# Minibinder design against bacterial leucine–tRNA ligase

The target is a bacterial leucine–tRNA ligase.

Target sequence: MEVKGVYRFLEKTSSFFDTASQSQINAEHTQNFAETQNNAEQAQNDAEMEATRGHSLRRSEATGKGMTSGSAEENKSLLSLLHKTIKGVTKDIEKLKFNTAISKLMIFINTATASRSQNIAEMEKIMEKFLILLSPFAPFLAEKLWQQLGHQDSIFDQQWPKYNSDLIKDELITMVIQINGKVRDNVQVPVDITKKEAHKLAISREKIKKWTTGQEIKKVIFVKGRLVNIVMK

Starting binder sequence: MSEKTLEELNAEQKKLIEEVKSSKISKKEKKEKILELLLYYQYLFASALGDNAYKEKNKKEFEELIEKIKPFFENKILPLVM

Every structure and binding outcome here is a computer prediction, not a measurement.

## 1. L49F

L49, on the binder's second helix, packs against target L10. With L49F, predicted affinity stays close to that of the starting design. The ring keeps target L10 and reaches E11, while binder Q13 gains a hydrogen bond to the backbone of target F98. The site appears to accept a larger hydrophobe without rewarding it, and the starting design remains the current lead.

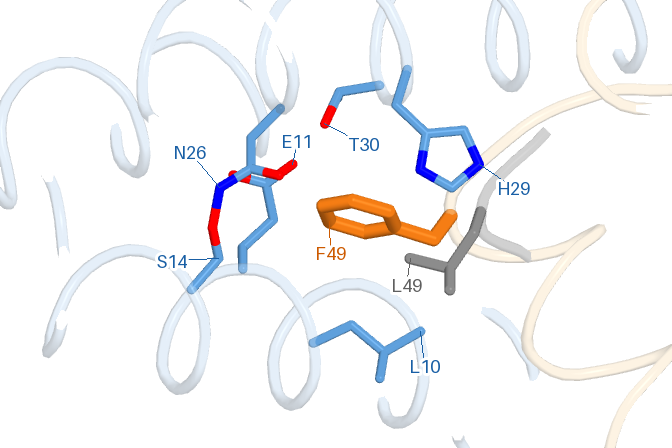
L49F near target L10 and E11, with the old side chain in gray, the new one in orange and target residues in blue. Throughout, dashed lines are the polar contacts of just the one model drawn; the text goes by what most predictions agree on, which may be fewer bonds.

## 2. L6M

Binder L6, on the first helix, only grazes target V3. L6M has no appreciable effect on predicted binding. Methionine packs against target M1 and N99, but a flexible side chain meeting the end of a chain may add little. The substitution is not kept.

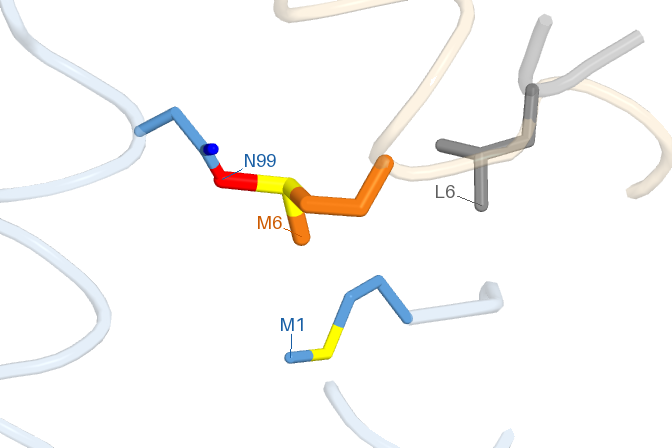
L6M with target M1 and N99.

## 3. E61V

E61, on the binder's third helix, has no lasting contact with the target. The E61V variant's computed affinity is essentially maintained. Valine makes no lasting contact either, so the lost charge probably lies outside the interface. The current lead stands.

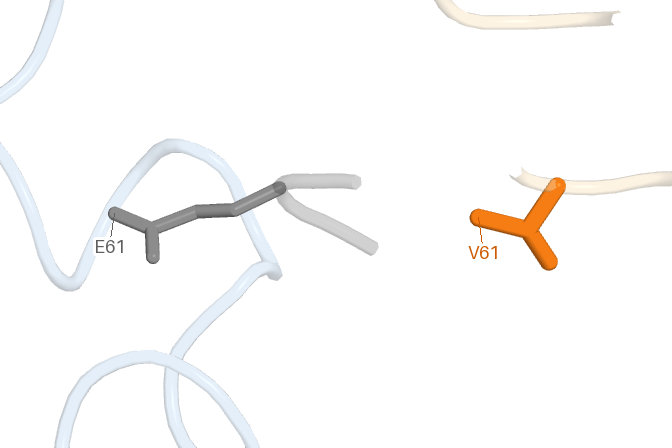
E61V, with no target residue near enough to draw.

## 4. L6K and E61R

This variant puts positive charges at binder L6, which skims target V3, and binder E61, which sits clear of the target. With both made, predicted binding would be much the same. The lysine merely brushes target E2 and the arginine target Q147. Both probably stay solvated, and neither is carried forward.

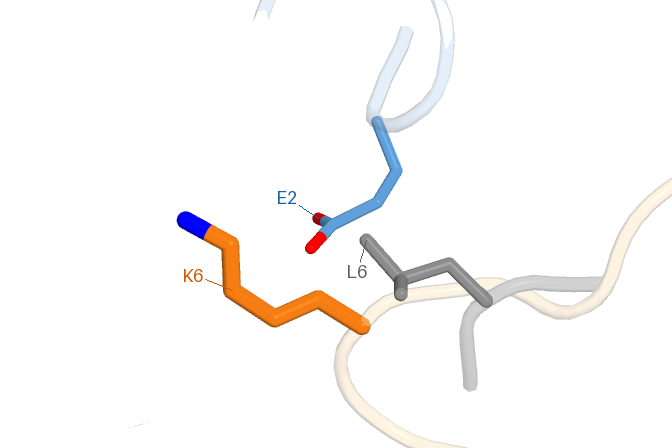
L6K with target E2.

## 5. E3N and Y54P

Binder E3 lies near the N-terminus, and Y54 in the loop between the second and third helices. Neither holds a steady target contact. With E3N and Y54P, predicted affinity improves over the current lead.

The asparagine stays off the target, whereas the proline packs against target F140, L141 and K144. Proline restricts the backbone and may hold the loop against this largely hydrophobic patch. That makes Y54P the likelier contributor, though neither substitution is tested alone. Both enter the current lead.

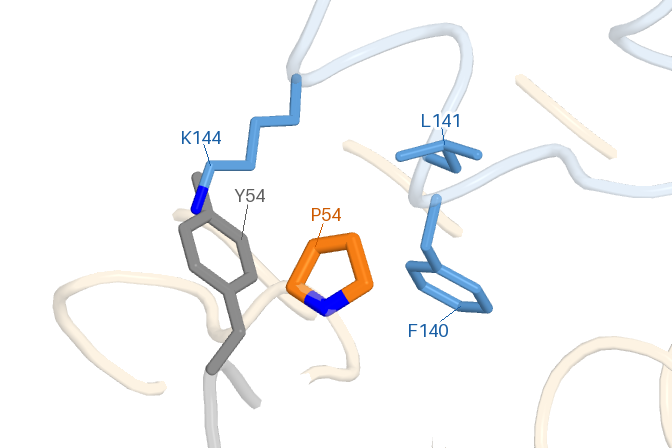
Y54P with target F140, L141 and K144.

## 6. F62W and L80H

On the binder's third helix, F62 rests on target F140, and L80 on target T90, I93 and W160. Together, F62W and L80H weaken predicted binding.

The tryptophan finds no stable contact, and the histidine keeps target W160 and reaches K162 but leaves T90 and I93. Binder P54 also loses target F140, binder K68 its salt bridge to target D157, and binder K76 its hydrogen bond to the target Q158 backbone. A polar ring may suit the leucine's site poorly, and tryptophan may be too bulky, but their effects cannot be separated. Both are dropped.

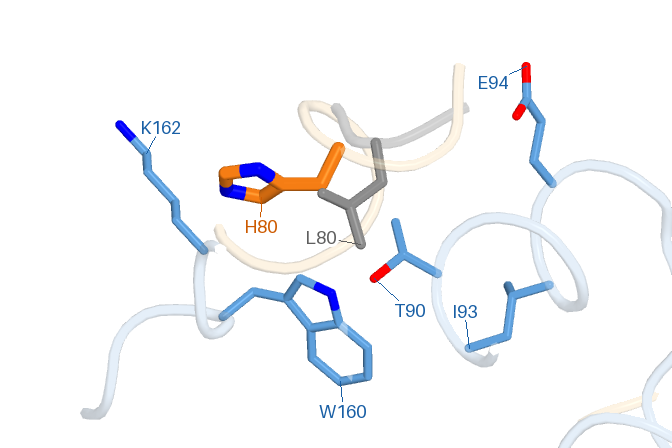
L80H with target T90, I93, W160 and K162.

## 7. F72Q

Binder F72, on the third helix, packs against the target aromatics F156 and W160. The F72Q variant's predicted affinity decreases. Glutamine retains target F156 but loses W160. Binder F73 picks up target F156, while binder L65 loses target E143 and F156, and the salt bridge from binder K68 to target D157 disappears. A polar amide probably cannot replace a ring that spans both aromatics and steadies the helix. The current lead keeps F72.

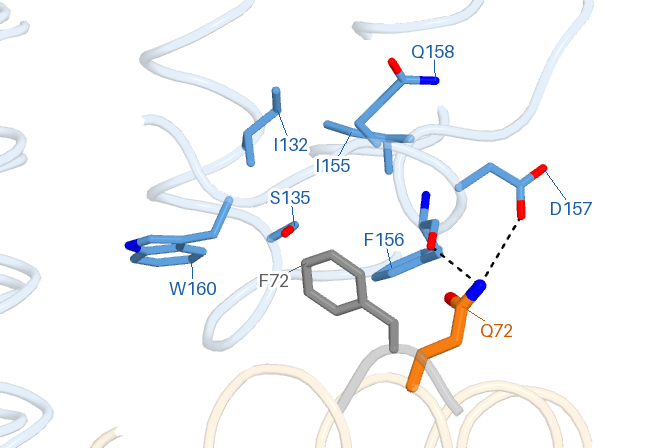
F72Q with target F156, D157 and W160.

## 8. Q13M

Q13, on the binder's first helix, hydrogen-bonds to the backbone of target N99. With Q13M in place, predicted binding would be greatly improved.

Methionine packs against target F98, and the pose shifts. Binder L6 now packs against target V6 and I102, and binder N10 hydrogen-bonds to the backbone of target L96. On the second helix, binder I34, L37 and L38 give up target L96, F98 and F137, respectively. A flexible nonpolar side chain suits an aromatic face, and it seems to seat the first helix more firmly, so the gain probably reflects the whole rearrangement. Q13M joins the current lead.

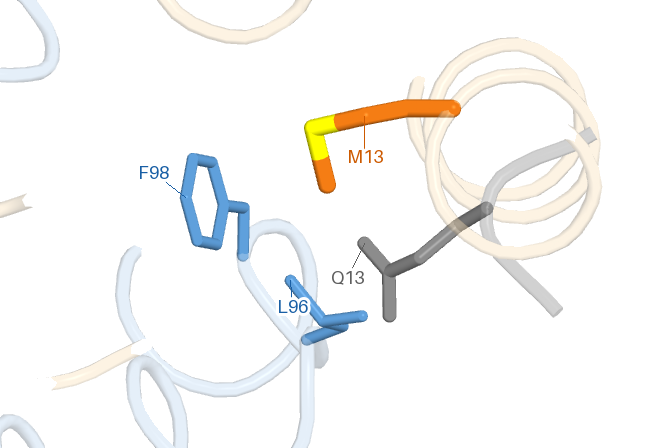
Q13M with target L96 and F98.

## 9. L6V and I77W

Binder L6 now lies against target V6 and I102, while binder I77, on the third helix, touches target I93, P136 and W160. With L6V and I77W, predicted affinity falls below that of the current lead.

The shorter valine trades its hydrophobic partners for target N99. The tryptophan keeps the isoleucine's contacts and adds target F98 and F137, but binder L80 loses target W160. Lost packing at the first helix, crowding at the third, or both could be responsible. Binder position 6 tolerated earlier substitutions, but those came before it settled into this site. Neither substitution is kept.

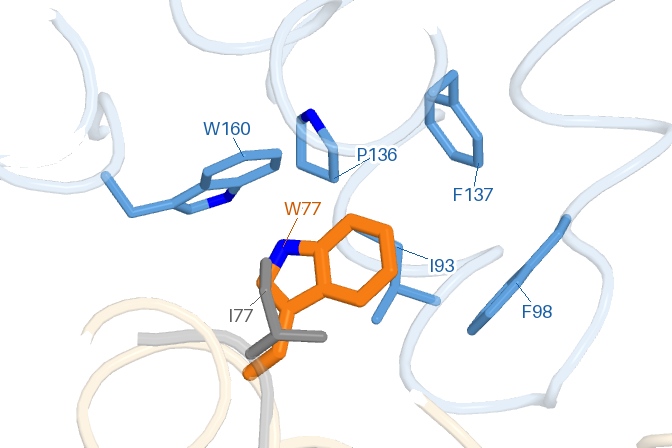
I77W with target I93, F98, P136, F137 and W160.

## 10. E18A

Binder E18, on the first helix, makes only glancing contact with target L96. E18A leaves predicted binding about where it was. Alanine has no steady target contact; elsewhere, binder M13 gains target L96 and binder I77 loses target P136. The glutamate appears dispensable, but the current lead is unchanged.

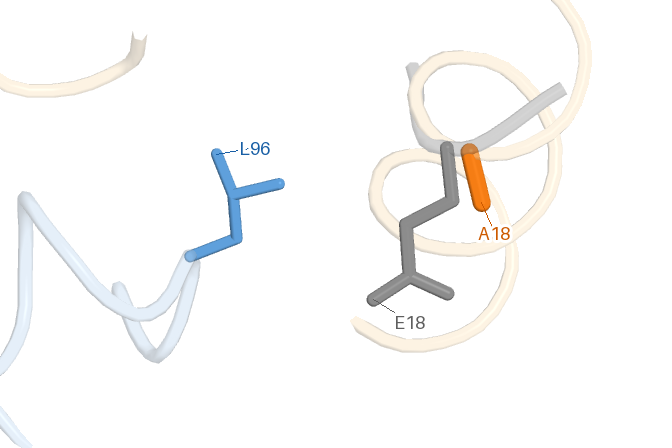
E18A with target L96.

## 11. E18Q and L49K

Binder E18 grazes target L96, whereas binder L49, in the present pose, nestles among target V6, L10, I102 and F137. The predicted affinity of the E18Q and L49K variant decreases sharply.

Glutamine makes no lasting contact. Lysine abandons the hydrophobic cluster and only brushes target Y7, and binder D51 loses target L10. Since E18A was tolerated, L49K is the likelier cause, although it is not tested alone. Burying a charge among nonpolar residues is costly, which would also explain why phenylalanine was acceptable here in the earlier pose. Both substitutions are discarded.

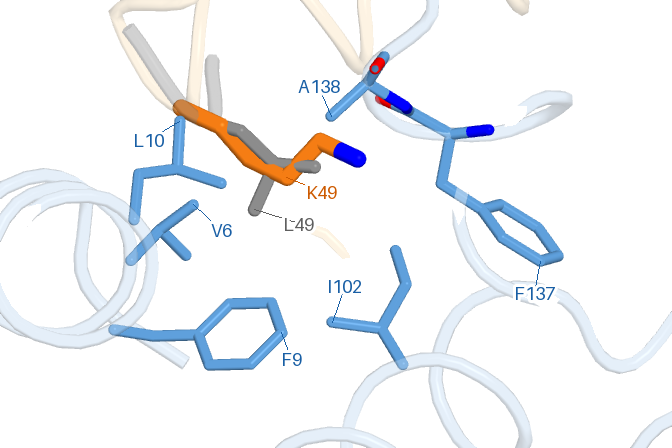
L49K with target V6, L10, I102 and F137.

## 12. G50A

Binder G50, just past the second helix, lightly touches target L10. If G50A were made, binding is expected to be largely unaffected. Alanine makes the same marginal contact, suggesting that the loop has room for a methyl group but little use for it. The current lead retains glycine.

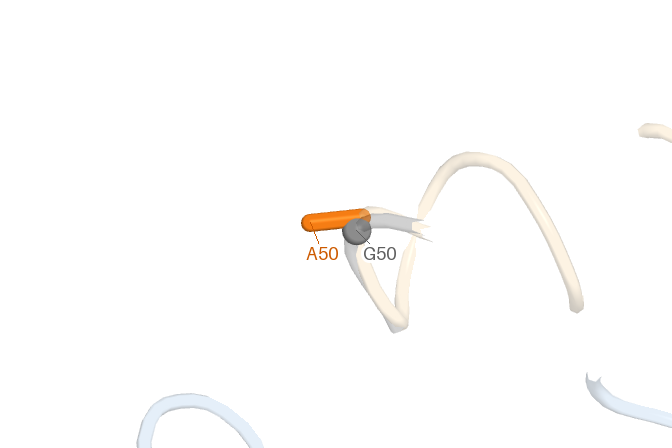
G50A, with no target residue close enough to appear.

## 13. L65A and I69V

On the binder's third helix, L65 packs against target F140, E143 and F156, and I69 against target P139 and F156. With L65A and I69V, predicted affinity is roughly retained. Alanine keeps only target E143 and valine only F156, but binder I66 picks up target F140 and binder K68 packs against target D157. These neighbors may compensate for the smaller side chains. The pair is not adopted.

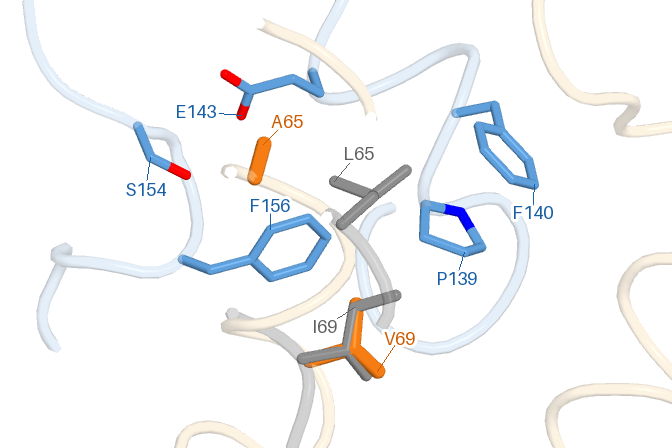
L65A and I69V with target P139, F140, E143 and F156.

## 14. T5Y

Binder T5, just ahead of the first helix, has a faint contact with target M1. T5Y makes no real difference to predicted binding. Tyrosine forms no steady contact, so its ring probably faces solvent. The current lead stays as it is.

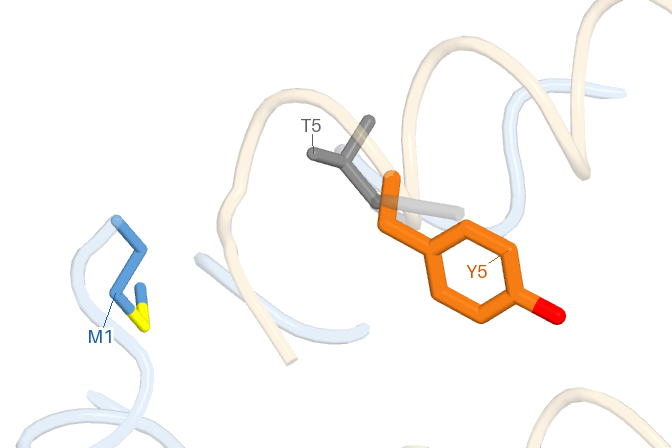
T5Y with target M1.

## 15. F62E and K68R

On the binder's third helix, F62 contacts target F140 and K68 contacts target S154. The F62E and K68R variant's modelled affinity is about level with the current lead. Glutamate still lies against target F140, and arginine adds target F156 to S154. Unless the two effects cancel, binder position 62 does not need a ring, perhaps because it is partly exposed. Neither substitution is taken forward.

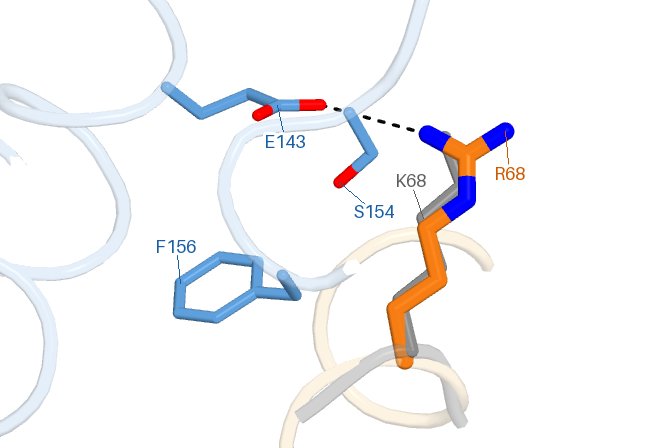
K68R with target E143, S154 and F156.

## 16. K76T

Binder K76, on the third helix, hydrogen-bonds to the backbone of target Q158. With K76T, predicted binding would be almost unchanged. Threonine loses that bond and packs against target W160 instead. An exposed hydrogen bond competes with water, so a small packing contact may be a fair exchange. The current lead keeps lysine.

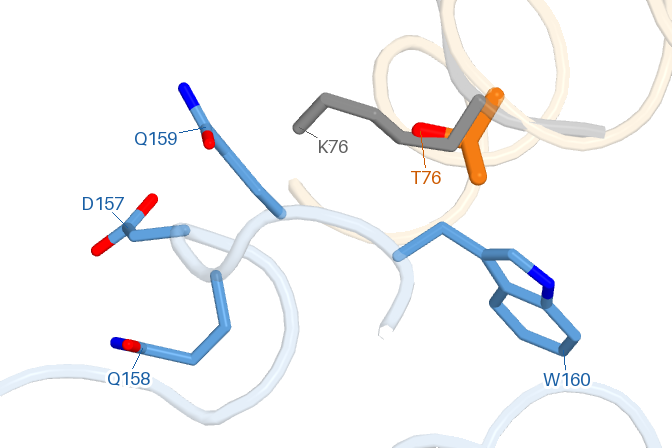
K76T with target Q158 and W160.

## The best design

The best design carries E3N, Y54P and Q13M. Its predicted binding is far better than that of the starting design, and its interface is modelled with confidence.

Final binder sequence: MSNKTLEELNAEMKKLIEEVKSSKISKKEKKEKILELLLYYQYLFASALGDNAPKEKNKKEFEELIEKIKPFFENKILPLVM

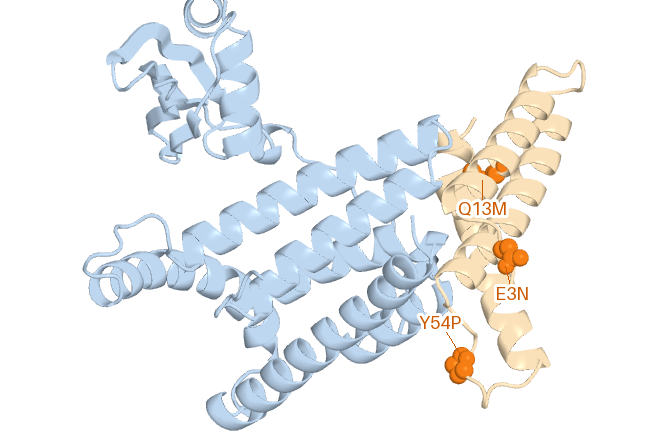
The final complex, with the target in pale blue, the binder in pale orange and the substituted side chains as orange spheres.

## What the target wants

The predictions favor nonpolar side chains across several neighboring patches. Target F98 is well served by methionine at binder position 13, the source of the largest predicted gain. Beside it, binder N10 supplies hydrogen bonds to target N99 and the backbone of L96 and F98. The cluster of target V6, L10, I102 and F137 takes a hydrophobe at binder position 49, supported by L6 and F45.

Around target F140 and L141, the favored loop has proline at binder position 54, introduced together with E3N, and D51 hydrogen-bonding to the target backbone. Target F156 and W160 favor an aromatic at binder position 72, while binder I77 and L80 provide aliphatic packing against target I93 and W160.

The predictions argue against glutamine at binder position 72 and, with less certainty, a charge at 49. The pairings of F62W with L80H and L6V with I77W are also best avoided, and the latter shows that a larger side chain reaching more of the target need not help. Binder positions 5, 18, 50, 61 and 76 tolerate change, as do 65 and 69 when shortened together, but none shows a predicted gain.